User: The target is a 2Fe-2S ferredoxin from Cyanobacteriota: MPEIEGDRTNSDPQPPCILVCQYQSCLRNGAAEVLEAFEAAAVPGITVQASGCQGQCSIGPTVRITPEEIWYCRVKPTDVQLIVEQHLQGGKPVDALLNPRIHVRFYY

The starting design is an antibody Fv: VH: QVQLKQSGPGLVQPSQSLSITCTVSGFSLTSSHVHWVRQSPGKGLEWLGVIDHDGSTEYNTPFTSRLSINKDNSKSQVFFKMNSLQSNDTAIYYCARLGQDYHDSNDYWGQGTLVTVSA VL: DILLTQSPVILSVSPGERVSFSCRASQSVYKVLHWYQQRTNGSPRLLIKYASKLVDGIPSRFSGSGSGTDFTLSINSVESEDIADYYCQQMKGDSNTFGAGTKLELK

A model of the two together, with the target as the first chain:
Amino acid sequence: MPEIEGDRTNSDPQPPCILVCQYQSCLRNGAAEVLEAFEAAAVPGITVQASGCQGQCSIGPTVRITPEEIWYCRVKPTDVQLIVEQHLQGGKPVDALLNPRIHVRFYY
Amino acid sequence: QVQLKQSGPGLVQPSQSLSITCTVSGFSLTSSHVHWVRQSPGKGLEWLGVIDHDGSTEYNTPFTSRLSINKDNSKSQVFFKMNSLQSNDTAIYYCARLGQDYHDSNDYWGQGTLVTVSA
Amino acid sequence: DILLTQSPVILSVSPGERVSFSCRASQSVYKVLHWYQQRTNGSPRLLIKYASKLVDGIPSRFSGSGSGTDFTLSINSVESEDIADYYCQQMKGDSNTFGAGTKLELK
Repeated sequence: MPEIEGDRTNSDPQPPCILVCQYQSCLRNGAAEVLEAFEAAAVPGITVQASGCQGQCSIGPTVRITPEEIWYCRVKPTDVQLIVEQHLQGGKPVDALLNPRIHVRFYY
Repeated sequence: QVQLKQSGPGLVQPSQSLSITCTVSGFSLTSSHVHWVRQSPGKGLEWLGVIDHDGSTEYNTPFTSRLSINKDNSKSQVFFKMNSLQSNDTAIYYCARLGQDYHDSNDYWGQGTLVTVSA
Repeated sequence: DILLTQSPVILSVSPGERVSFSCRASQSVYKVLHWYQQRTNGSPRLLIKYASKLVDGIPSRFSGSGSGTDFTLSINSVESEDIADYYCQQMKGDSNTFGAGTKLELK
């Protein structure tokens, strides 16, 4: 049996996850360093995973927060601390990094 | 099911061109990347290049001057062309979906095309 | 190009033994390293992607670990169907590269 962290109360919905695209165009723009920076931040209760292409390669690196479904674009390693502090610990997505193809038009 | 079928084996004279057609089924070329890999006894597995879902291409550095990959999405076909073949290009050539596309799925490989370049 | 060095060249084991395959990269590939199995006369088959993610349909006796330059594929208890060549592949660099492979054989 896989080991499950015992302080999590929500086992039916997907556990929180940071997906960092590791496909070629995202890697060309620093996605490996972005993934490493999220792993180093070690946010409690949130896993970090590499993903394949998520269809947003032209504005990569793509970072997707699940199950909340917040999609960030053009994420640099230097953006990771802001995402961790403001969004993942503080609860407020980082508006400047939101993927405009996914988010902006539905909040007017 | 997902399937990649390649055009058959070939005997190629030195300095001539190789053309292989990879016909796919069970998935769309607009949502997948198709890679080309060859395998030879002397050099093992070599990645040759890729055509992405949006039609952009990337080629392994030694092949950039002589390799061309194109596709026709409506016909579900990927076209591999390599010029100026020499005897050390003798290999089995594969087209493959390597599992880094939208679906994040398993890999699927063509059956391989044995290409022999006569000495 | 990023060179991948696989060791050993041949692993000879008895059924039921644990076995490990090593892949070392000449520079960091972070976790962008994949493992393939190839049986005689077969096409390669992906086992592990991104260093440690087991591919759907691959038996749980397979596992992968590592990051940066040093990577390991493990088979917890070798079965006869595991007799094959095993390759690592990096996809971090400008050109993707494969290791030369490790042959697994039964004693």

How does it sit?

Advisor: Structures and outcomes here are all computed, so each verdict comes from a model rather than an experiment. Numbering is sequential along each chain.

VH covers target loops around Tyr23 and Cys53 and forms a salt bridge with the target's Arg28. VL lies against a helical stretch from Leu27 to Glu39 and a strand carrying Ala50 and Ser51.

User: What does arginine in place of VL Tyr30, in CDR-L1, do?

Advisor: Predicted binding is reduced. The tyrosine rests on the target's Ala32, Glu33 and Glu36 and hydrogen-bonds to Glu33. Arginine might seem suited to those acids, but the mutant has no reliable pose, suggesting that charge cannot replace the ring's packing. The starting design remains the template, the best so far, on which each mutant is built.

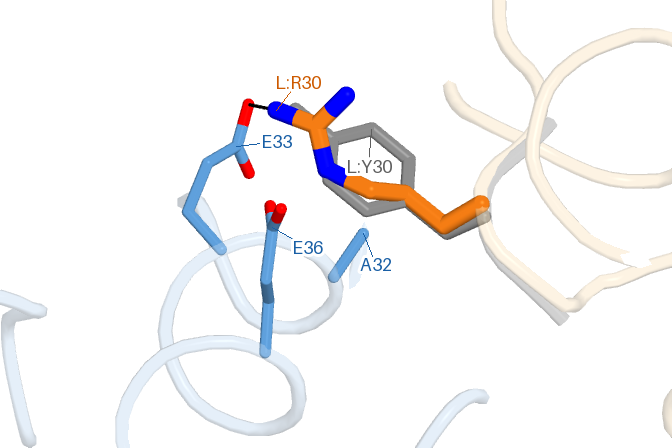
Arginine (orange) in place of VL Tyr30 (gray), with target Ala32, Glu33 and Glu36 (blue). The close-ups each come from a single predicted structure, whose polar contacts are dashed; the text counts only contacts that most of the models share.

User: And tyrosine in place of VH Glu58, with leucine in place of VL Tyr50?

Advisor: The pair reduces predicted binding. Glu58 supplies the salt bridge to target Arg28, while Tyr50 lies across target Gln22, Ala50 and Ser51 and hydrogen-bonds to the Ser51 backbone. The mutant gives up both a charge and a flat ring, and its placement is uncertain. Either loss could be responsible.

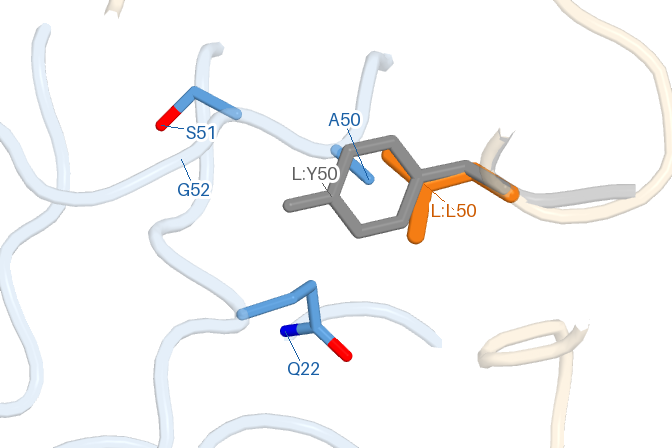
Leucine in place of VL Tyr50, overlaid on the template's pose, with target Gln22, Ala50, Ser51 and Gly52.

User: What about alanine in place of VH Val50, in CDR-H2?

Advisor: Here predicted binding is reduced, with no dependable pose. The valine only grazes target Tyr23 and Gln24, so direct contacts explain little. It may support neighbouring binder side chains.

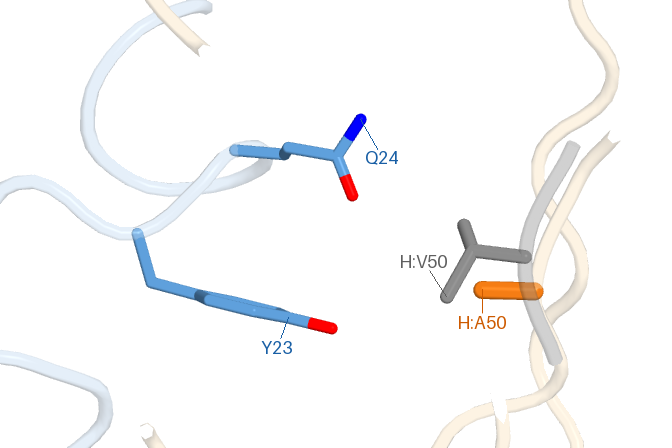
Alanine in place of VH Val50, near target Tyr23 and Gln24.

User: Methionine in place of VH His33, plus tryptophan in place of VH Glu58?

Advisor: Together they reduce predicted binding. His33, in CDR-H1, presses against target Tyr23 and Cys53. Flexible methionine may fit there less well, and tryptophan cannot keep the salt bridge to Arg28. The model finds no firm placement, and the two effects cannot be separated.

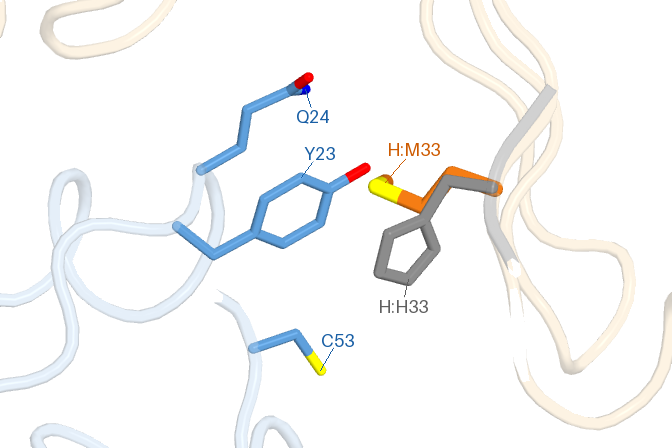
Methionine in place of VH His33, overlaid on the template's pose, with target Tyr23, Gln24 and Cys53.

User: How about tyrosine in place of VH His35, with leucine in place of VL Tyr50?

Advisor: This mutant has reduced predicted binding and an uncertain pose. His35 only brushes target Tyr23 and Gln24, though a larger ring could crowd its surroundings. The leucine again removes the ring from the target's strand, but is not tested alone.

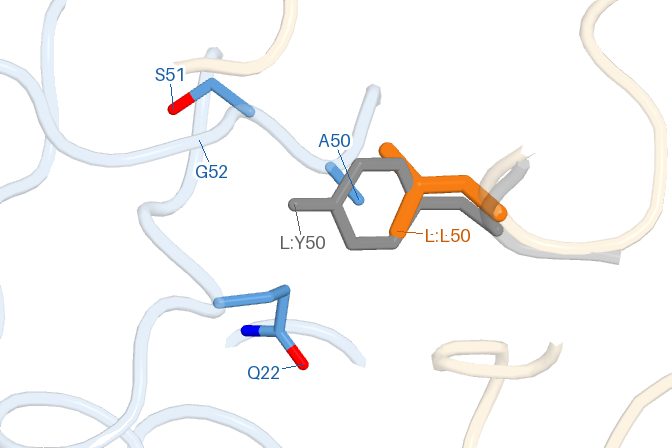
Leucine in place of VL Tyr50, superimposed on the template's pose, beside target Gln22, Ala50, Ser51 and Gly52.

User: And phenylalanine in place of VH Val50?

Advisor: Predicted binding is reduced, and the complex is not reliably placed. With both smaller and larger side chains faring worse, valine probably fits the space near target Tyr23 and Gln24, despite its faint contact.

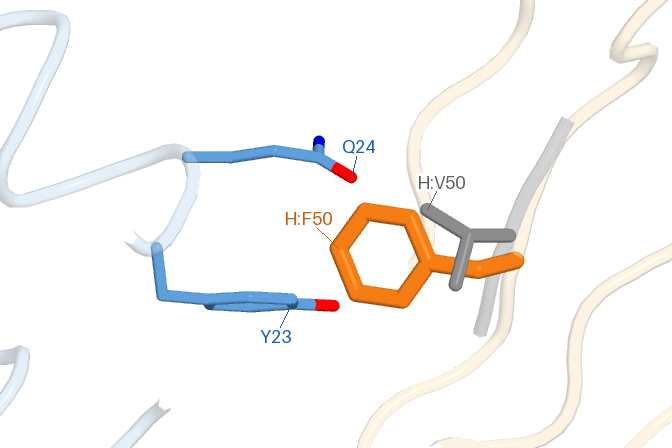
Phenylalanine in place of VH Val50, overlaid on the template's pose, with target Tyr23 and Gln24.

User: What follows from leucine in place of VH Asp52?

Advisor: The substitution reduces predicted binding. This CDR-H2 aspartate both touches and hydrogen-bonds to target Tyr23. Leucine is similarly branched but cannot make that bond, which may be why no convincing pose emerges.

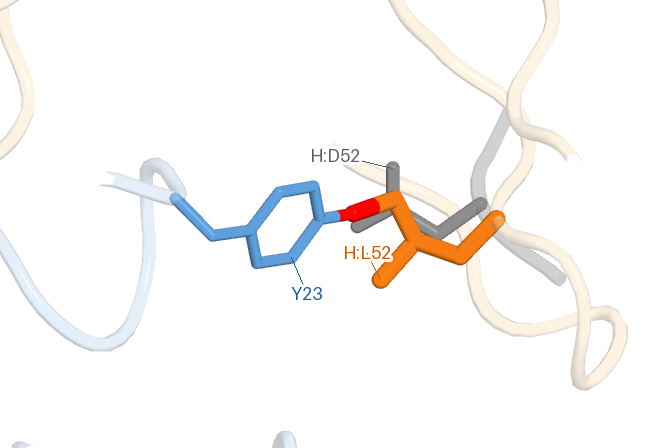
Leucine in place of VH Asp52, beside target Tyr23.

User: Lysine in place of VL Tyr50, in CDR-L2?

Advisor: Predicted binding is reduced, with the pose left in doubt. This mutant isolates the position: a flexible, charged chain appears to be a poor replacement for a ring lying over target Gln22, Ala50 and Ser51.

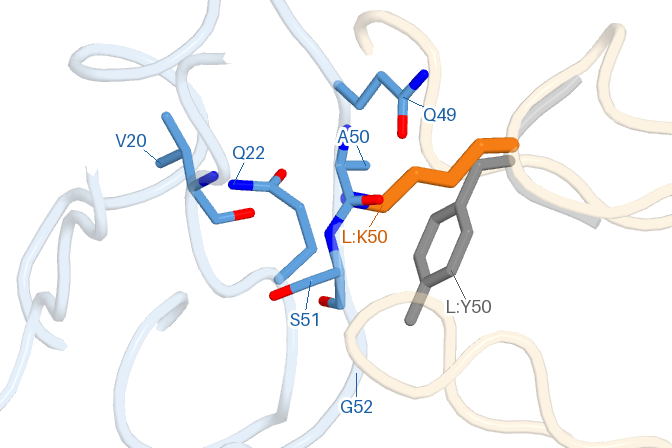
Lysine in place of VL Tyr50, overlaid on the template's pose, with target Gln22 and Gln49 through Gly52.

User: And lysine in place of VH Tyr102, in CDR-H3?

Advisor: That improves predicted binding. The tyrosine leans on target Cys53, Gln54 and Gly55. Lysine keeps the Gln54 contact, and its main chain now hydrogen-bonds to that of Cys53. Shedding the ring may let the loop settle closer, so the gain need not come from charge. This mutant becomes the template.

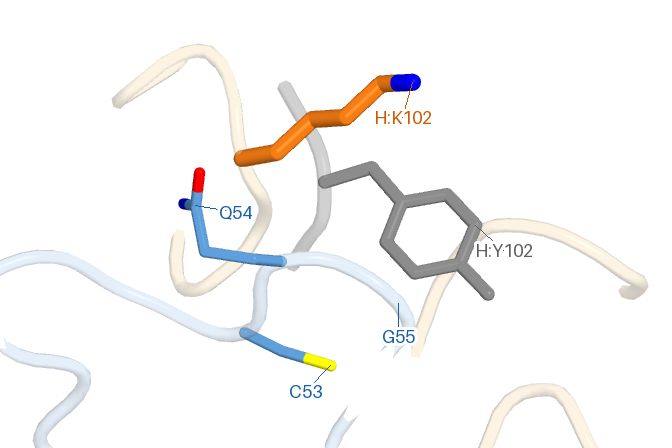
Lysine in place of VH Tyr102, with target Cys53, Gln54 and Gly55.

User: What about asparagine in place of VH His53?

Advisor: Predicted binding is sharply reduced, and no trustworthy pose remains. This CDR-H2 histidine hardly reaches target Cys53, so its contacts do not account for so large an effect.

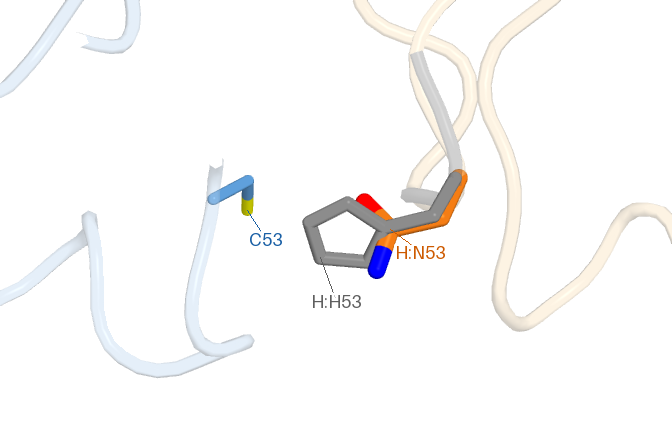
Asparagine in place of VH His53, overlaid on the template's pose, near target Cys53.

User: Take tyrosine in place of VH Glu58, glycine in place of VL Lys31 and arginine in place of VL Tyr50.

Advisor: The combination greatly reduces predicted binding. In this template, Glu58 pairs with target Arg28 and hydrogen-bonds to Gln24, Lys31 pairs with target Glu39, and Tyr50 covers the strand. Those salt bridges and the ring disappear together, and the mutant cannot be placed with confidence. No single substitution can be blamed.

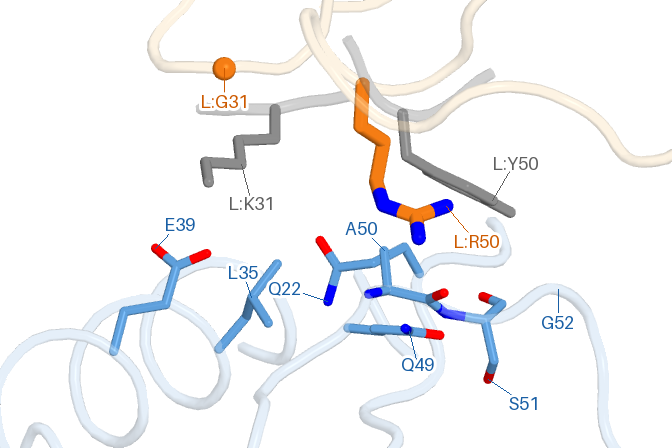
Arginine in place of VL Tyr50 and glycine in place of VL Lys31, overlaid on the template's pose, with target Gln22, Glu39 and Gln49 through Gly52.

User: Glutamine in place of VH Gly99?

Advisor: Predicted binding is much reduced, with an unreliable pose. Gly99 has no lasting target contact to explain this. Glycine may allow a CDR-H3 shape, or a tight fit, that glutamine disrupts.

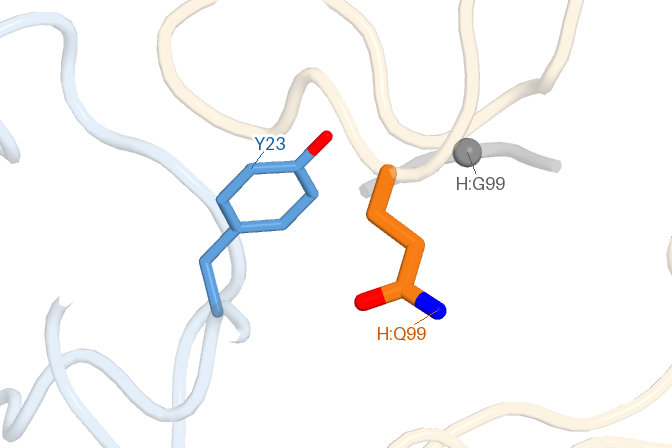
Glutamine in place of VH Gly99, with target Tyr23.

User: And glycine in place of VH Asp104?

Advisor: It strongly reduces predicted binding and leaves the placement unresolved. Asp104 also lacks a persistent target contact, so the cause is unclear. Glycine could make CDR-H3 too flexible.

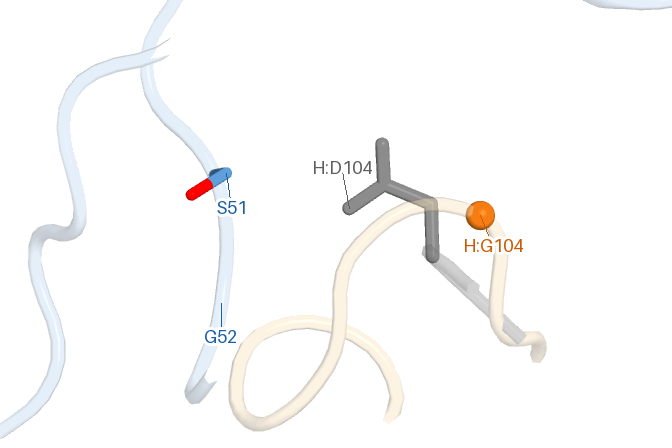
Glycine in place of VH Asp104, overlaid on the template's pose, with target Ser51 and Gly52.

User: What does tyrosine in place of VL Lys92, in CDR-L3, do?

Advisor: Predicted binding is improved. Both side chains sit against target Leu27 and Ala32, but a ring probably covers this nonpolar patch better than a chain with a charged tip. The tyrosine joins the template.

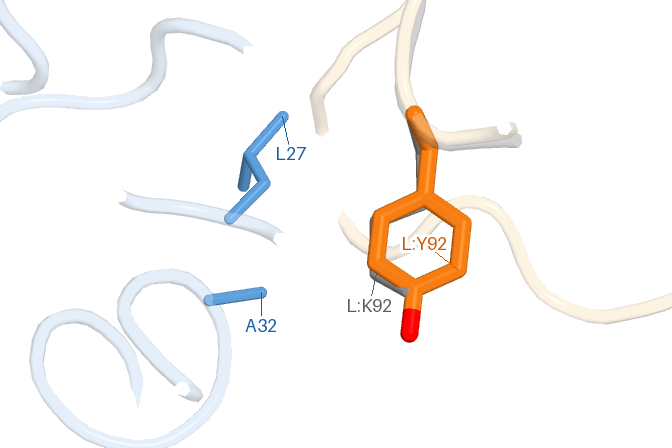
Tyrosine in place of VL Lys92, against target Leu27 and Ala32.

User: Phenylalanine in place of VL Tyr50, with glutamine in place of VL Lys53?

Advisor: With this pair, predicted binding is improved. Phenylalanine loses the hydrogen bond to target Ser51 but still covers Gln22, Ala50 and Ser51. Where Lys53 only skims target Gln49, glutamine hydrogen-bonds to the Ala50 backbone. Neither earns the credit alone, though the ring at VL 50 seems to matter more than its hydroxyl. Both are carried forward.

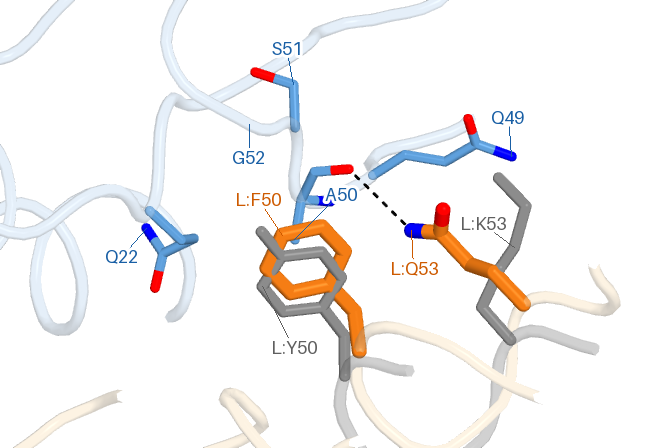
Phenylalanine in place of VL Tyr50 and glutamine in place of VL Lys53, with target Gln22 and Gln49 through Gly52.

User: In VL, what about histidine in place of Tyr30, lysine in place of Gly93 and asparagine in place of Asp94?

Advisor: The three together improve predicted binding. Histidine keeps a ring on target Ala32 and hydrogen-bonds to Glu36, whereas tyrosine bonds to Glu33. Neither Lys93 nor Asn94 holds a steady target contact, and Asp94's light touch on Gln24 is gone. Elsewhere, VH Glu58 gains packing against target Gln24, and VL Phe50 against Gly52. The added positive charge might suit the nearby acidic helix, but no substitution is isolated. All three enter the template.

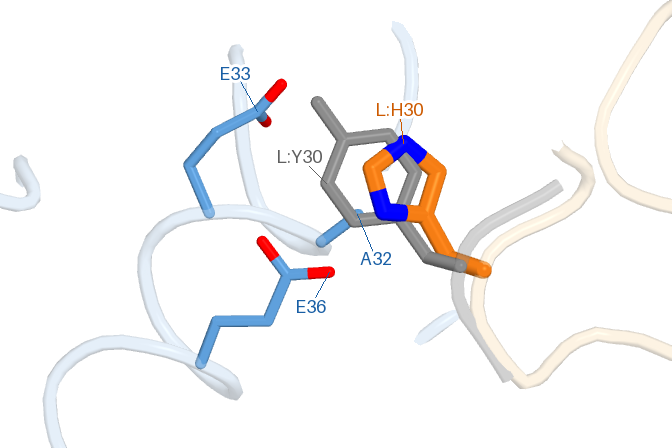
Histidine in place of VL Tyr30, with target Ala32, Glu33 and Glu36.

User: And isoleucine in place of VH Asp101, proline in place of VH Lys102 and leucine in place of VL His30?

Advisor: Predicted binding is greatly reduced. Isoleucine, like the aspartate, scarcely meets target Cys53. Proline still touches Gln54, but lacks a backbone NH, and the main-chain bond to Cys53 is lost. Leucine rests on target Ala32 and Glu36 without a hydrogen bond.

VH His35 gains contact with target Tyr23, but VH Glu58 loses its packing on Gln24, VL Phe50 on Gly52 and VL Tyr92 on Leu27. The missing hydrogen bonds plausibly loosen the whole fit, though the individual effects are unknown. The template stays as it is.

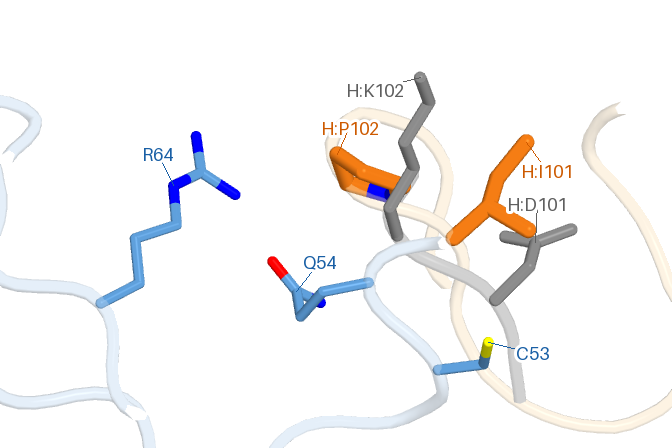
Proline in place of VH Lys102 and isoleucine in place of VH Asp101, with target Cys53, Gln54 and Arg64.

User: Which design is best overall?

Advisor: The template carrying VH Lys102 and VL His30, Phe50, Gln53, Tyr92, Lys93 and Asn94. Its predicted binding is greatly improved over the start, and its interface is modelled with confidence.

Its sequence is: VH: QVQLKQSGPGLVQPSQSLSITCTVSGFSLTSSHVHWVRQSPGKGLEWLGVIDHDGSTEYNTPFTSRLSINKDNSKSQVFFKMNSLQSNDTAIYYCARLGQDKHDSNDYWGQGTLVTVSA VL: DILLTQSPVILSVSPGERVSFSCRASQSVHKVLHWYQQRTNGSPRLLIKFASQLVDGIPSRFSGSGSGTDFTLSINSVESEDIADYYCQQMYKNSNTFGAGTKLELK

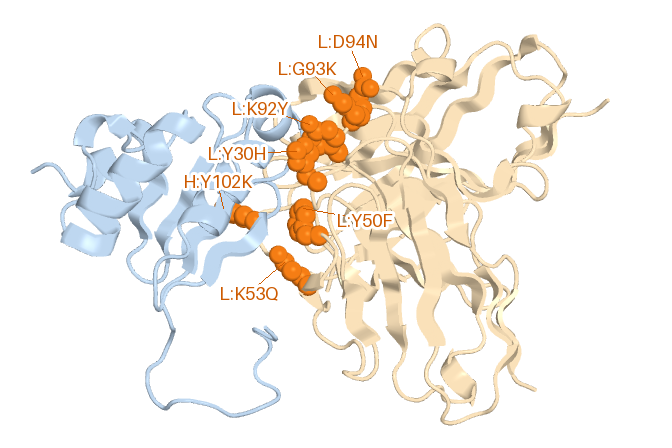
The final complex, with the target pale blue, the binder pale orange and the side chains that differ from the start as orange spheres.

User: So what does this target want from a binder?

Advisor: Around target Tyr23 and Cys53, the predictions favor VH His33 for packing, a hydrogen-bonding side chain such as aspartate at VH 52, and a CDR-H3 whose backbone pairs with Cys53 through Gln100 and Lys102.

Along the helical stretch, the favored designs keep VH Glu58 opposite target Arg28 and VL Lys31 opposite Glu39, although neither is tested alone. They have a polar ring at VL 30, and VL Val32 and an aromatic VL 92 against target Leu27. Over the target's strand, they have an aromatic ring at VL 50, with VL Gln53 bonding to the backbone.

The predictions argue against arginine at VL 30, nonaromatic residues at VL 50, leucine at VH 52 and, less certainly, proline at VH 102. They also favor leaving VH Val50, His53, Gly99 and Asp104 alone, since the substitutions tried there reduce predicted binding even though these residues make little or no contact with the target.